# Design review: a minibinder against the NUDIX enzyme YjhB

The target was YjhB, an ADP-ribose pyrophosphatase of the NUDIX family from Actinomycetes.

Target sequence: MTTPEPFRPHVGVHLILVEAGKVLLLLRANTGFADGSWSVPGGCLDAGETLPEGAAREAREELGIVIDPADLTFAGLCHHADPDGQARIGVFFAATRWAGEPVNAEPTKCDKIDWFGLDDLPDDVVAYIRTGIDAFRRNETFTLDGWQDRRAA

Starting binder, 64 residues: MKRYFYDDDMTPEELYYNALAIYEALMMVLESGDVKPEARELVLEELEEAEEIIREYEEEQARR

Co-folded model of the target and the binder:
Amino acid sequence: MTTPEPFRPHVGVHLILVEAGKVLLLLRANTGFADGSWSVPGGCLDAGETLPEGAAREAREELGIVIDPADLTFAGLCHHADPDGQARIGVFFAATRWAGEPVNAEPTKCDKIDWFGLDDLPDDVVAYIRTGIDAFRRNETFTLDGWQDRRAA
Amino acid sequence: MKRYFYDDDMTPEELYYNALAIYEALMMVLESGDVKPEARELVLEELEEAEEIIREYEEEQARR
Repeated sequence: MTTPEPFRPHVGVHLILVEAGKVLLLLRANTGFADGSWSVPGGCLDAGETLPEGAAREAREELGIVIDPADLTFAGLCHHADPDGQARIGVFFAATRWAGEPVNAEPTKCDKIDWFGLDDLPDDVVAYIRTGIDAFRRNETFTLDGWQDRRAA
Repeated sequence: MKRYFYDDDMTPEELYYNALAIYEALMMVLESGDVKPEARELVLEELEEAEEIIREYEEEQARR
């Protein structure tokens, strides 16, 4: 078996951190994907983690905060496809409490963090991240984005 | 049937770990109770596929 890239799960965990009606966003840099666009904290699930455990780990790594996985609320799943046909599963969790103050703890991959109104997101948010945040606001826990009807092939 | 939740070029190990995560996520969707009727059939079909991938890989590993 030949693998051109290291093994990577196609499931990402994403954090919708809410405080005073605002969500925390990160401006992507040097990641190789959607750099220059706003996203939420998150990343790929590691082998052996549950989804909430992975989300809590990413919060510590990217923001330096501690979230008890039990304080994460499932906010939804977005199945999205990019233009190159690669599909990804984005799993979103919401949280309103954590220990510590968010800081940019991965500055080599993030230019800055900032808070935005949930009803006033910047125009340059990564598309599936916007879909996930909007679905959270509507209490819609399963969404599809950017792919054709699965029966059309 | 085309697999909508998995890339065509995944190795068996990649399929397995992704299926574990997908199964967990889809169970959370069902448990939420907020699944639109038109999406429910797809969610159930993908749960069945994830379970089959998991089962097949684990059985293969037990033979090795």

The target's site centered on hydrophobic strand residues, including Val11, Phe74, Leu77, Ile89, Phe93 and Phe142, together with Leu51 and Pro52 from a helix. Loops carrying Phe7, His10, Asn139 and Trp147 extended it. All structures and binding effects described here were computed, and none was measured.

## 1. Methionine 1 to glutamine

Replacing the binder's methionine 1 with glutamine left predicted binding essentially unchanged, and the starting design remained the baseline. Met1 had only grazed target Arg150, and Gln1 found no lasting partner, suggesting that this terminus contributed little.

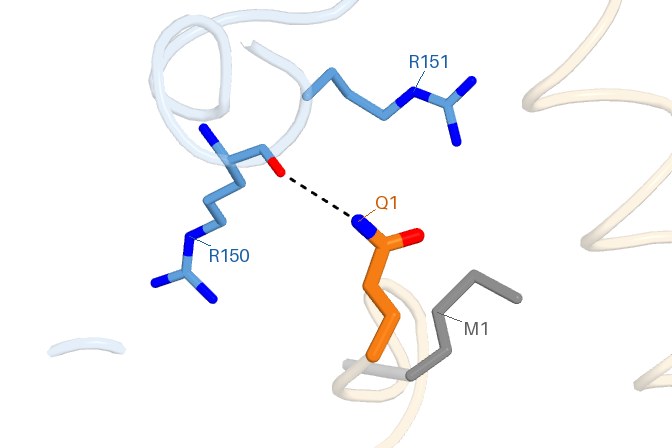
Methionine 1 (gray) to glutamine (orange), with target Arg150 and Arg151 in blue. Each close-up shows one of several predicted models, with close polar atoms joined by dashes; the text follows the consensus of the predictions, so the two can differ.

## 2. Aspartate 34 to asparagine

Aspartate 34 to asparagine was favored by the calculation and became the baseline. In the binder's loop between helices, Asp34 had made only slight contact with target Asn139 and Thr141. Asn34 rested against Asn139 and hydrogen-bonded to it. An amide can donate hydrogen bonds where a carboxylate cannot, which may have suited this polar edge.

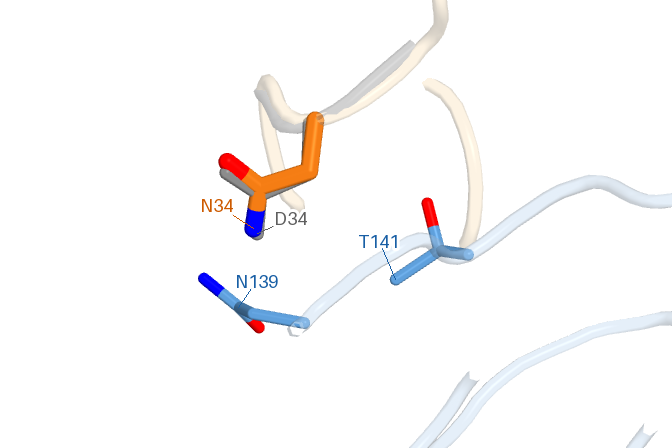
Aspartate 34 to asparagine, beside target Asn139 and Thr141.

## 3. Alanine 25 to valine

Alanine 25 to valine was predicted to diminish binding sharply and was dropped. Ala25, in the binder's first helix, had lightly touched target Leu51, Phe74, Leu77 and Val91. With valine, the binder could not be placed reliably. Despite the hydrophobic surroundings, there was probably too little room for a branched side chain.

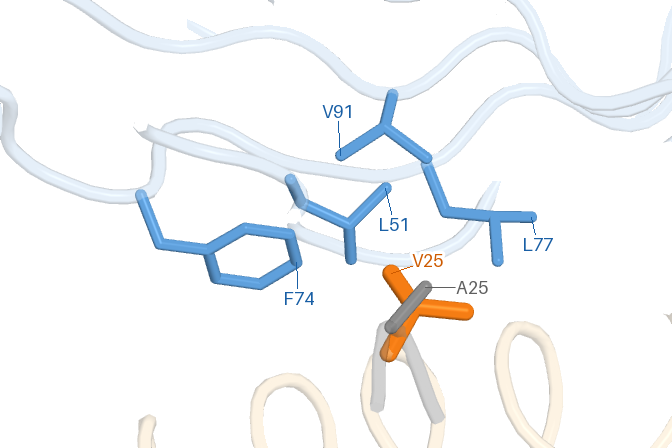
Alanine 25 to valine, among target Leu51, Phe74, Leu77 and Val91.

## 4. Leucine 26 to asparagine

Leucine 26 to asparagine was far superior by the score and was carried forward. Leu26, in the first helix, had packed against target Leu77, whereas Asn26 only skimmed Leu77, Ile89 and Phe142. Elsewhere, binder Phe5 gained packing against target Ala87, Arg88 and Trp147. Hydrogen bonds from the binder's Tyr4 backbone to target His79 and from binder Ser32 to target Thr141 disappeared, as did binder Asn18's packing against target His10.

Removing the leucine may have let the binder settle differently and seat Phe5 more fully. The local contacts alone did not explain so large a gain.

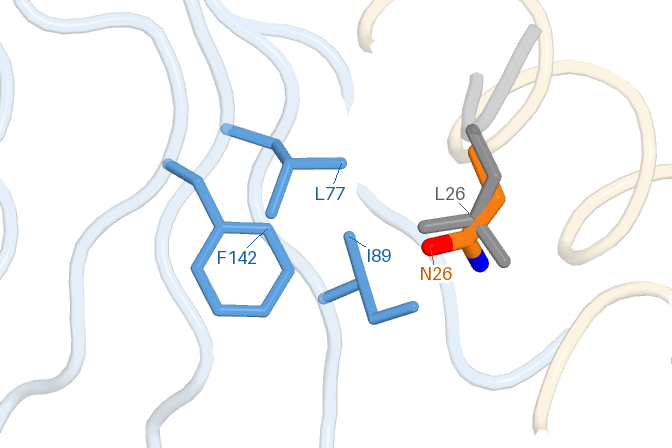
Leucine 26 to asparagine, near target Leu77, Ile89 and Phe142.

## 5. Tyrosine 17 to isoleucine

The predicted effect of tyrosine 17 to isoleucine was neutral, so tyrosine stayed. From the first helix, Tyr17 had lain against target Ala47 and Gly48, while Ile17 met Phe7, Pro9 and Ala47. One patch of packing apparently compensated for the other.

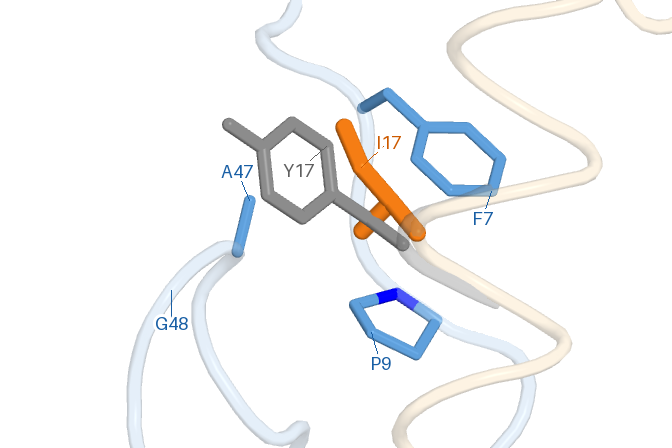
Tyrosine 17 to isoleucine, with target Phe7, Pro9, Ala47 and Gly48.

## 6. Glutamate 14 to arginine

The calculation strongly disfavored glutamate 14 to arginine, and the baseline stood. Glu14, early in the first helix, had packed against target Phe7, but Arg14 scarcely reached Phe7 or Glu5. Binder Met10 and Asn18 also lost their packing with Phe7, suggesting that the longer, oppositely charged side chain unsettled the fit along this target loop.

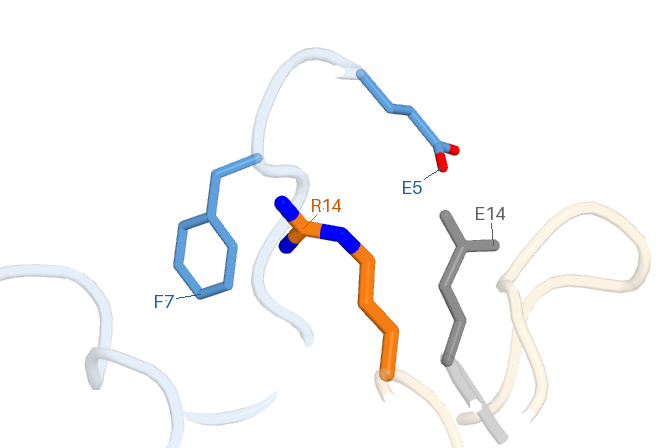
Glutamate 14 to arginine, near target Glu5 and Phe7.

## 7. Asparagine 34 to histidine

Asparagine 34 to histidine was about equal by the score and was not adopted. In the baseline, Asn34 hydrogen-bonded to the backbone of target Asn139. His34 also bonded to Asn139 and packed against it, and both used their own backbone to bond to target Thr141. Either polar side chain seemed adequate.

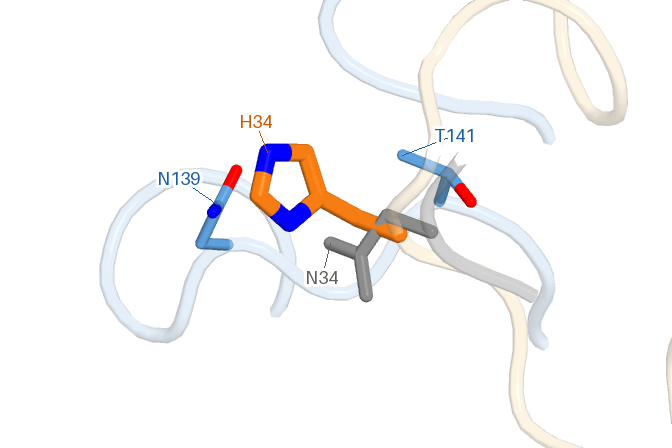
Asparagine 34 to histidine, beside target Asn139 and Thr141.

## 8. Replacements at 21, 24 and 36

Together, alanine 21 to glycine, glutamate 24 to aspartate and lysine 36 to arginine had a large negative predicted effect and were discarded. In the first helix, Gly21 lost alanine's packing against target Pro9 and Val11. The shorter Asp24 still touched target Leu51 but lost the hydrogen bond to its backbone and the contact with Thr50. In the loop, Arg36 gave up lysine's salt bridge to target Glu140.

Binder Ser32 regained its contacts with target Thr141, while binder Met10 and Asn18 lost their packing with target Phe7. No single replacement could be blamed.

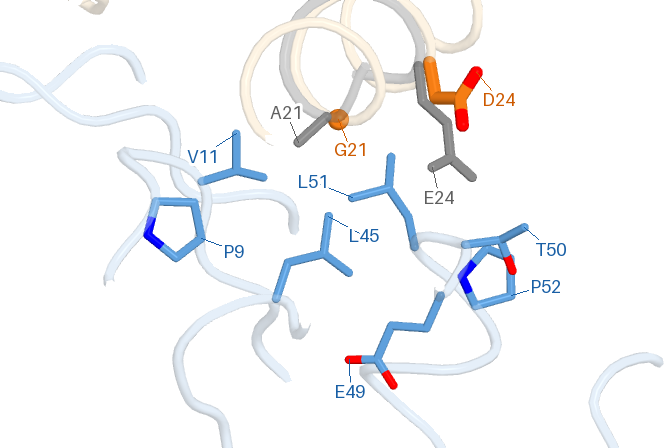
Alanine 21 to glycine and glutamate 24 to aspartate, with target residues including Pro9, Val11, Thr50 and Leu51.

## 9. Replacements at 4, 18 and 49

The mutant combining tyrosine 4 to isoleucine, asparagine 18 to serine and glutamate 49 to aspartate was predicted to boost binding and became the baseline. In the binder's opening loop, Ile4 preserved the backbone hydrogen bond to target Gln86 and the packing against Trp147, while exchanging Arg150 for Ala87. Ser18 only brushed target Phe7 and Pro9, giving up asparagine's closer packing and its bond to the His10 backbone. Binder position 49, in the second helix, had no steady partner before or after.

Binder Met10, Val29 and Glu46 also lost contacts with target His10, Phe142 and His79, respectively. The contacts offered no clear explanation for the gain, and no replacement was tested alone.

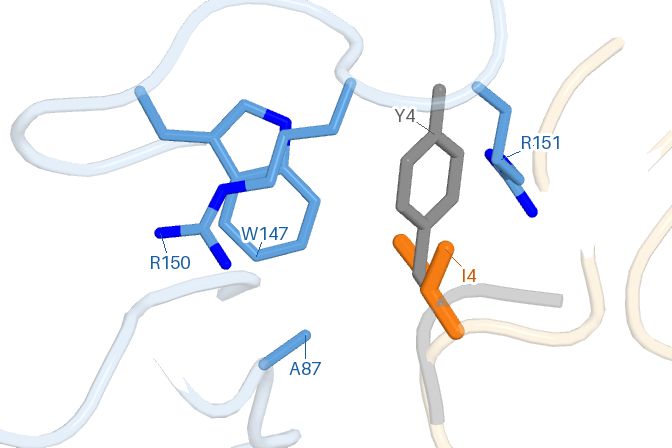
Tyrosine 4 to isoleucine, with target Ala87, Trp147, Arg150 and Arg151.

## 10. Methionine 10 to asparagine

Methionine 10 to asparagine made no appreciable difference to predicted binding, and methionine was retained. Met10, in the opening loop, had leaned on target Phe7, which Asn10 hardly touched. That particular contact appeared dispensable.

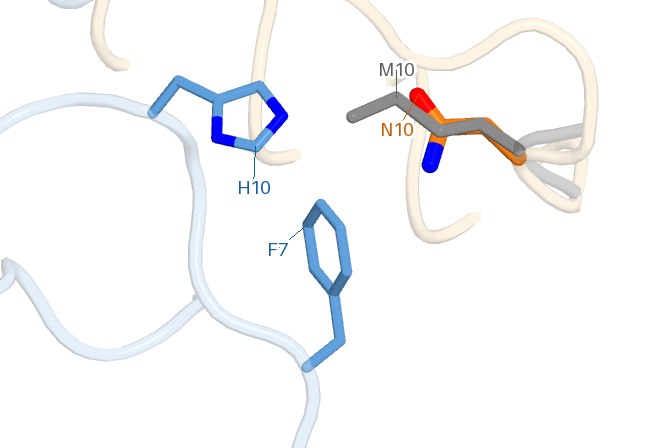
Methionine 10 to asparagine, near target Phe7 and His10.

## 11. Replacements at 5, 24 and 42

Phenylalanine 5 to glutamine, glutamate 24 to asparagine and leucine 42 to glutamine gave a mutant far inferior by the score, which was set aside. No dependable bound arrangement emerged. In the baseline, Phe5 had nestled among target His79, Ala87, Arg88, Ile89 and Trp147, Glu24 had bonded to the target's Leu51 backbone, and Leu42 in the second helix had met target Phe142. Polar amides probably substituted poorly at the hydrophobic positions, though the effects were not separable.

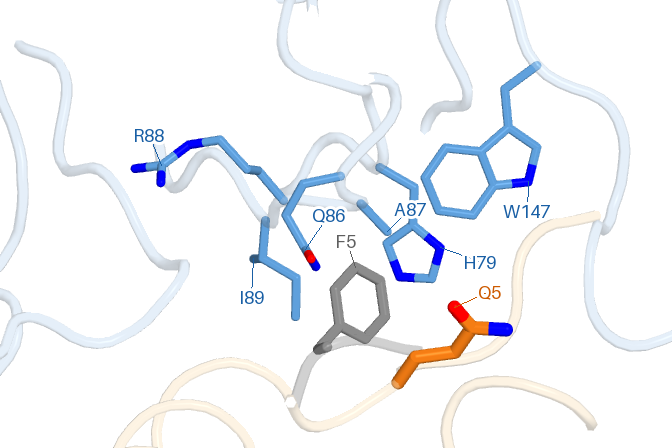
Phenylalanine 5 to glutamine, overlaid on the baseline pose, with target residues including His79, Ile89 and Trp147.

## 12. Replacements at 24, 25 and 26

Glutamate 24 to arginine, alanine 25 to leucine and asparagine 26 to serine were jointly predicted to diminish binding greatly, and none was kept. The binder's position became uncertain. Arginine could not be expected to accept Glu24's hydrogen bond from the target's Leu51 backbone, and Leu25 may have crowded the interface, as suspected for valine. Asn26 had made only faint contact with target Leu77 and Ile89, and serine's contribution remained unknown.

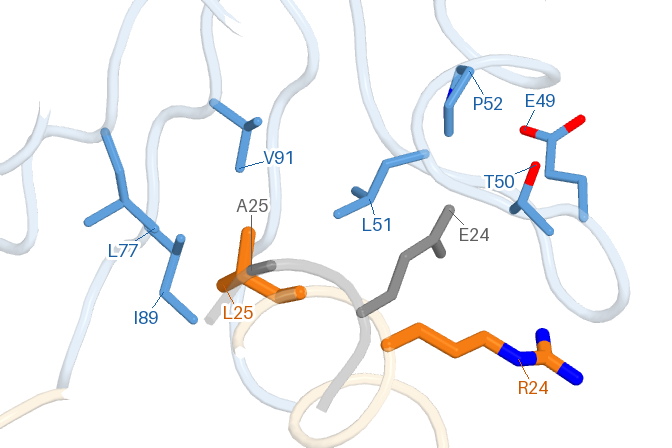
Alanine 25 to leucine and glutamate 24 to arginine, with target residues including Thr50, Leu51, Leu77 and Val91.

## 13. Replacements at 4, 24 and 28

The combination of isoleucine 4 to tyrosine, glutamate 24 to tyrosine and methionine 28 to proline was heavily disfavored by the calculation and was dropped. It yielded no trustworthy complex. Earlier baselines had tolerated Tyr4, making the other replacements likelier causes. Tyr24 removed the carboxylate that bonded to target Leu51. Proline could have distorted the first helix while removing Met28's packing against target Leu51, Pro52, Phe74 and Phe93.

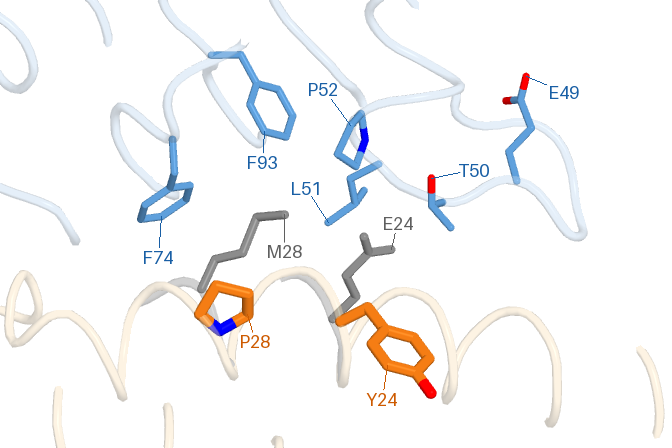
Glutamate 24 to tyrosine and methionine 28 to proline, overlaid on the baseline pose, with target residues including Leu51, Pro52, Phe74 and Phe93.

## 14. Glutamate 46 to methionine

For glutamate 46 to methionine, the predicted effect was negative, so glutamate stayed. Glu46, in the second helix, had no persistent contact in this baseline. Met46 reached target His79, and binder Ser32 gained contacts with target Phe74 and Thr141. However, binder Ile4 lost its backbone bond to target Gln86, and binder Ala21 its packing against target Pro9. Those losses may have outweighed the additions.

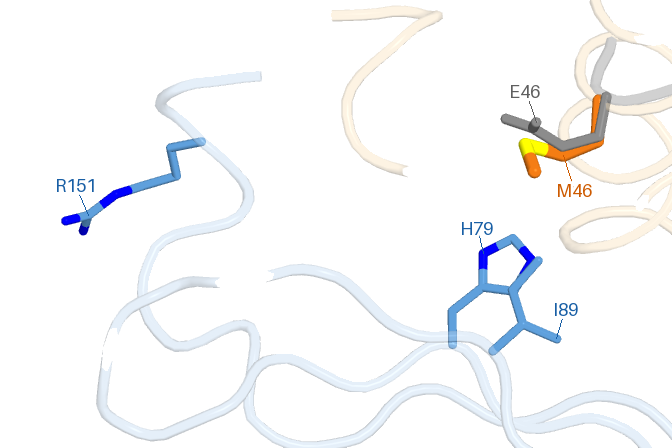
Glutamate 46 to methionine, near target His79, Ile89 and Arg151.

## 15. Replacements at 5, 18 and 34

With phenylalanine 5 to lysine, serine 18 to phenylalanine and asparagine 34 to isoleucine, the mutant was markedly inferior by the score and was rejected. Its binding mode was unresolved. Lysine put a charge where Phe5 had packed against target Ile89 and Trp147, Phe18 added bulk near target Phe7 and Pro9, and Ile34 lacked the amide that bonded to target Asn139. Any of these could have contributed.

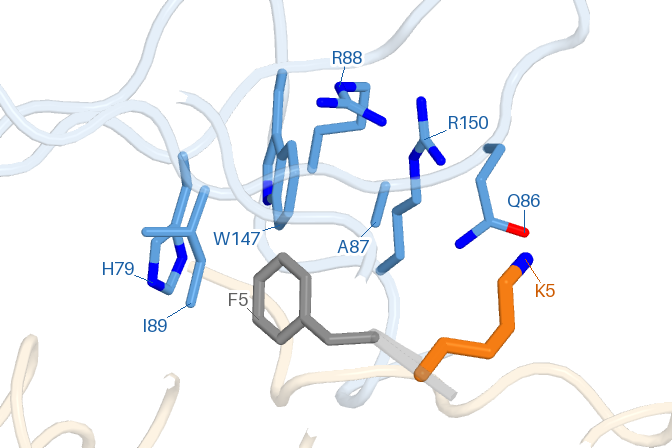
Phenylalanine 5 to lysine, overlaid on the baseline pose, with target residues including His79, Arg88, Ile89 and Trp147.

## 16. Methionine 28 to lysine

Methionine 28 to lysine had a strongly negative predicted effect, leaving the baseline unchanged. Met28 had occupied the hydrophobic patch formed by target Leu51, Pro52, Phe74 and Phe93, and the mutant had no convincing placement. Lysine is similarly long and flexible, so the cost of burying its charge was the likely cause.

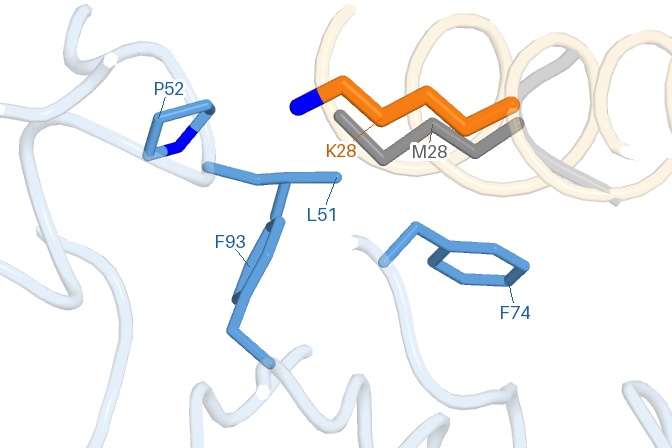
Methionine 28 to lysine, overlaid on the baseline pose, with target Leu51, Pro52, Phe74 and Phe93.

## The resulting design and the target's preferences

The best design was mutant 9, far superior to the start by the score. It carried Ile4, Ser18, Asn26, Asn34 and Asp49.

Final sequence: MKRIFYDDDMTPEELYYSALAIYEANMMVLESGNVKPEARELVLEELEDAEEIIREYEEEQARR

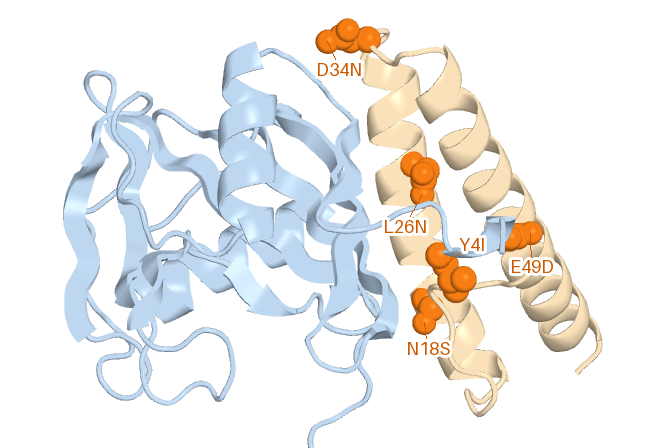
The final complex, with the target pale blue, the binder pale orange and side chains differing from the start as orange spheres.

The predictions favored a binder whose first helix placed hydrophobic Met28 against target Leu51, Pro52, Phe74 and Phe93, with a small alanine at 25 and asparagine in preference to leucine at 26. They also favored glutamate over arginine at binder position 14, beside target Phe7, and a hydrogen-bond donor, asparagine or histidine, at 34 near target Asn139.

The modelled interface also rested on aromatic Phe5 near target Trp147, Ala21 against target Pro9 and Val11, Glu24 bonded to the target's Leu51 backbone, and nonpolar Leu42 against target Phe142. These were changed only in combinations, so their individual importance was less certain. Binder positions 1, 10 and 17 tolerated the replacements tried. The clearest things to avoid, by the predictions, were added bulk at 25, a charge at 28 and arginine at 14.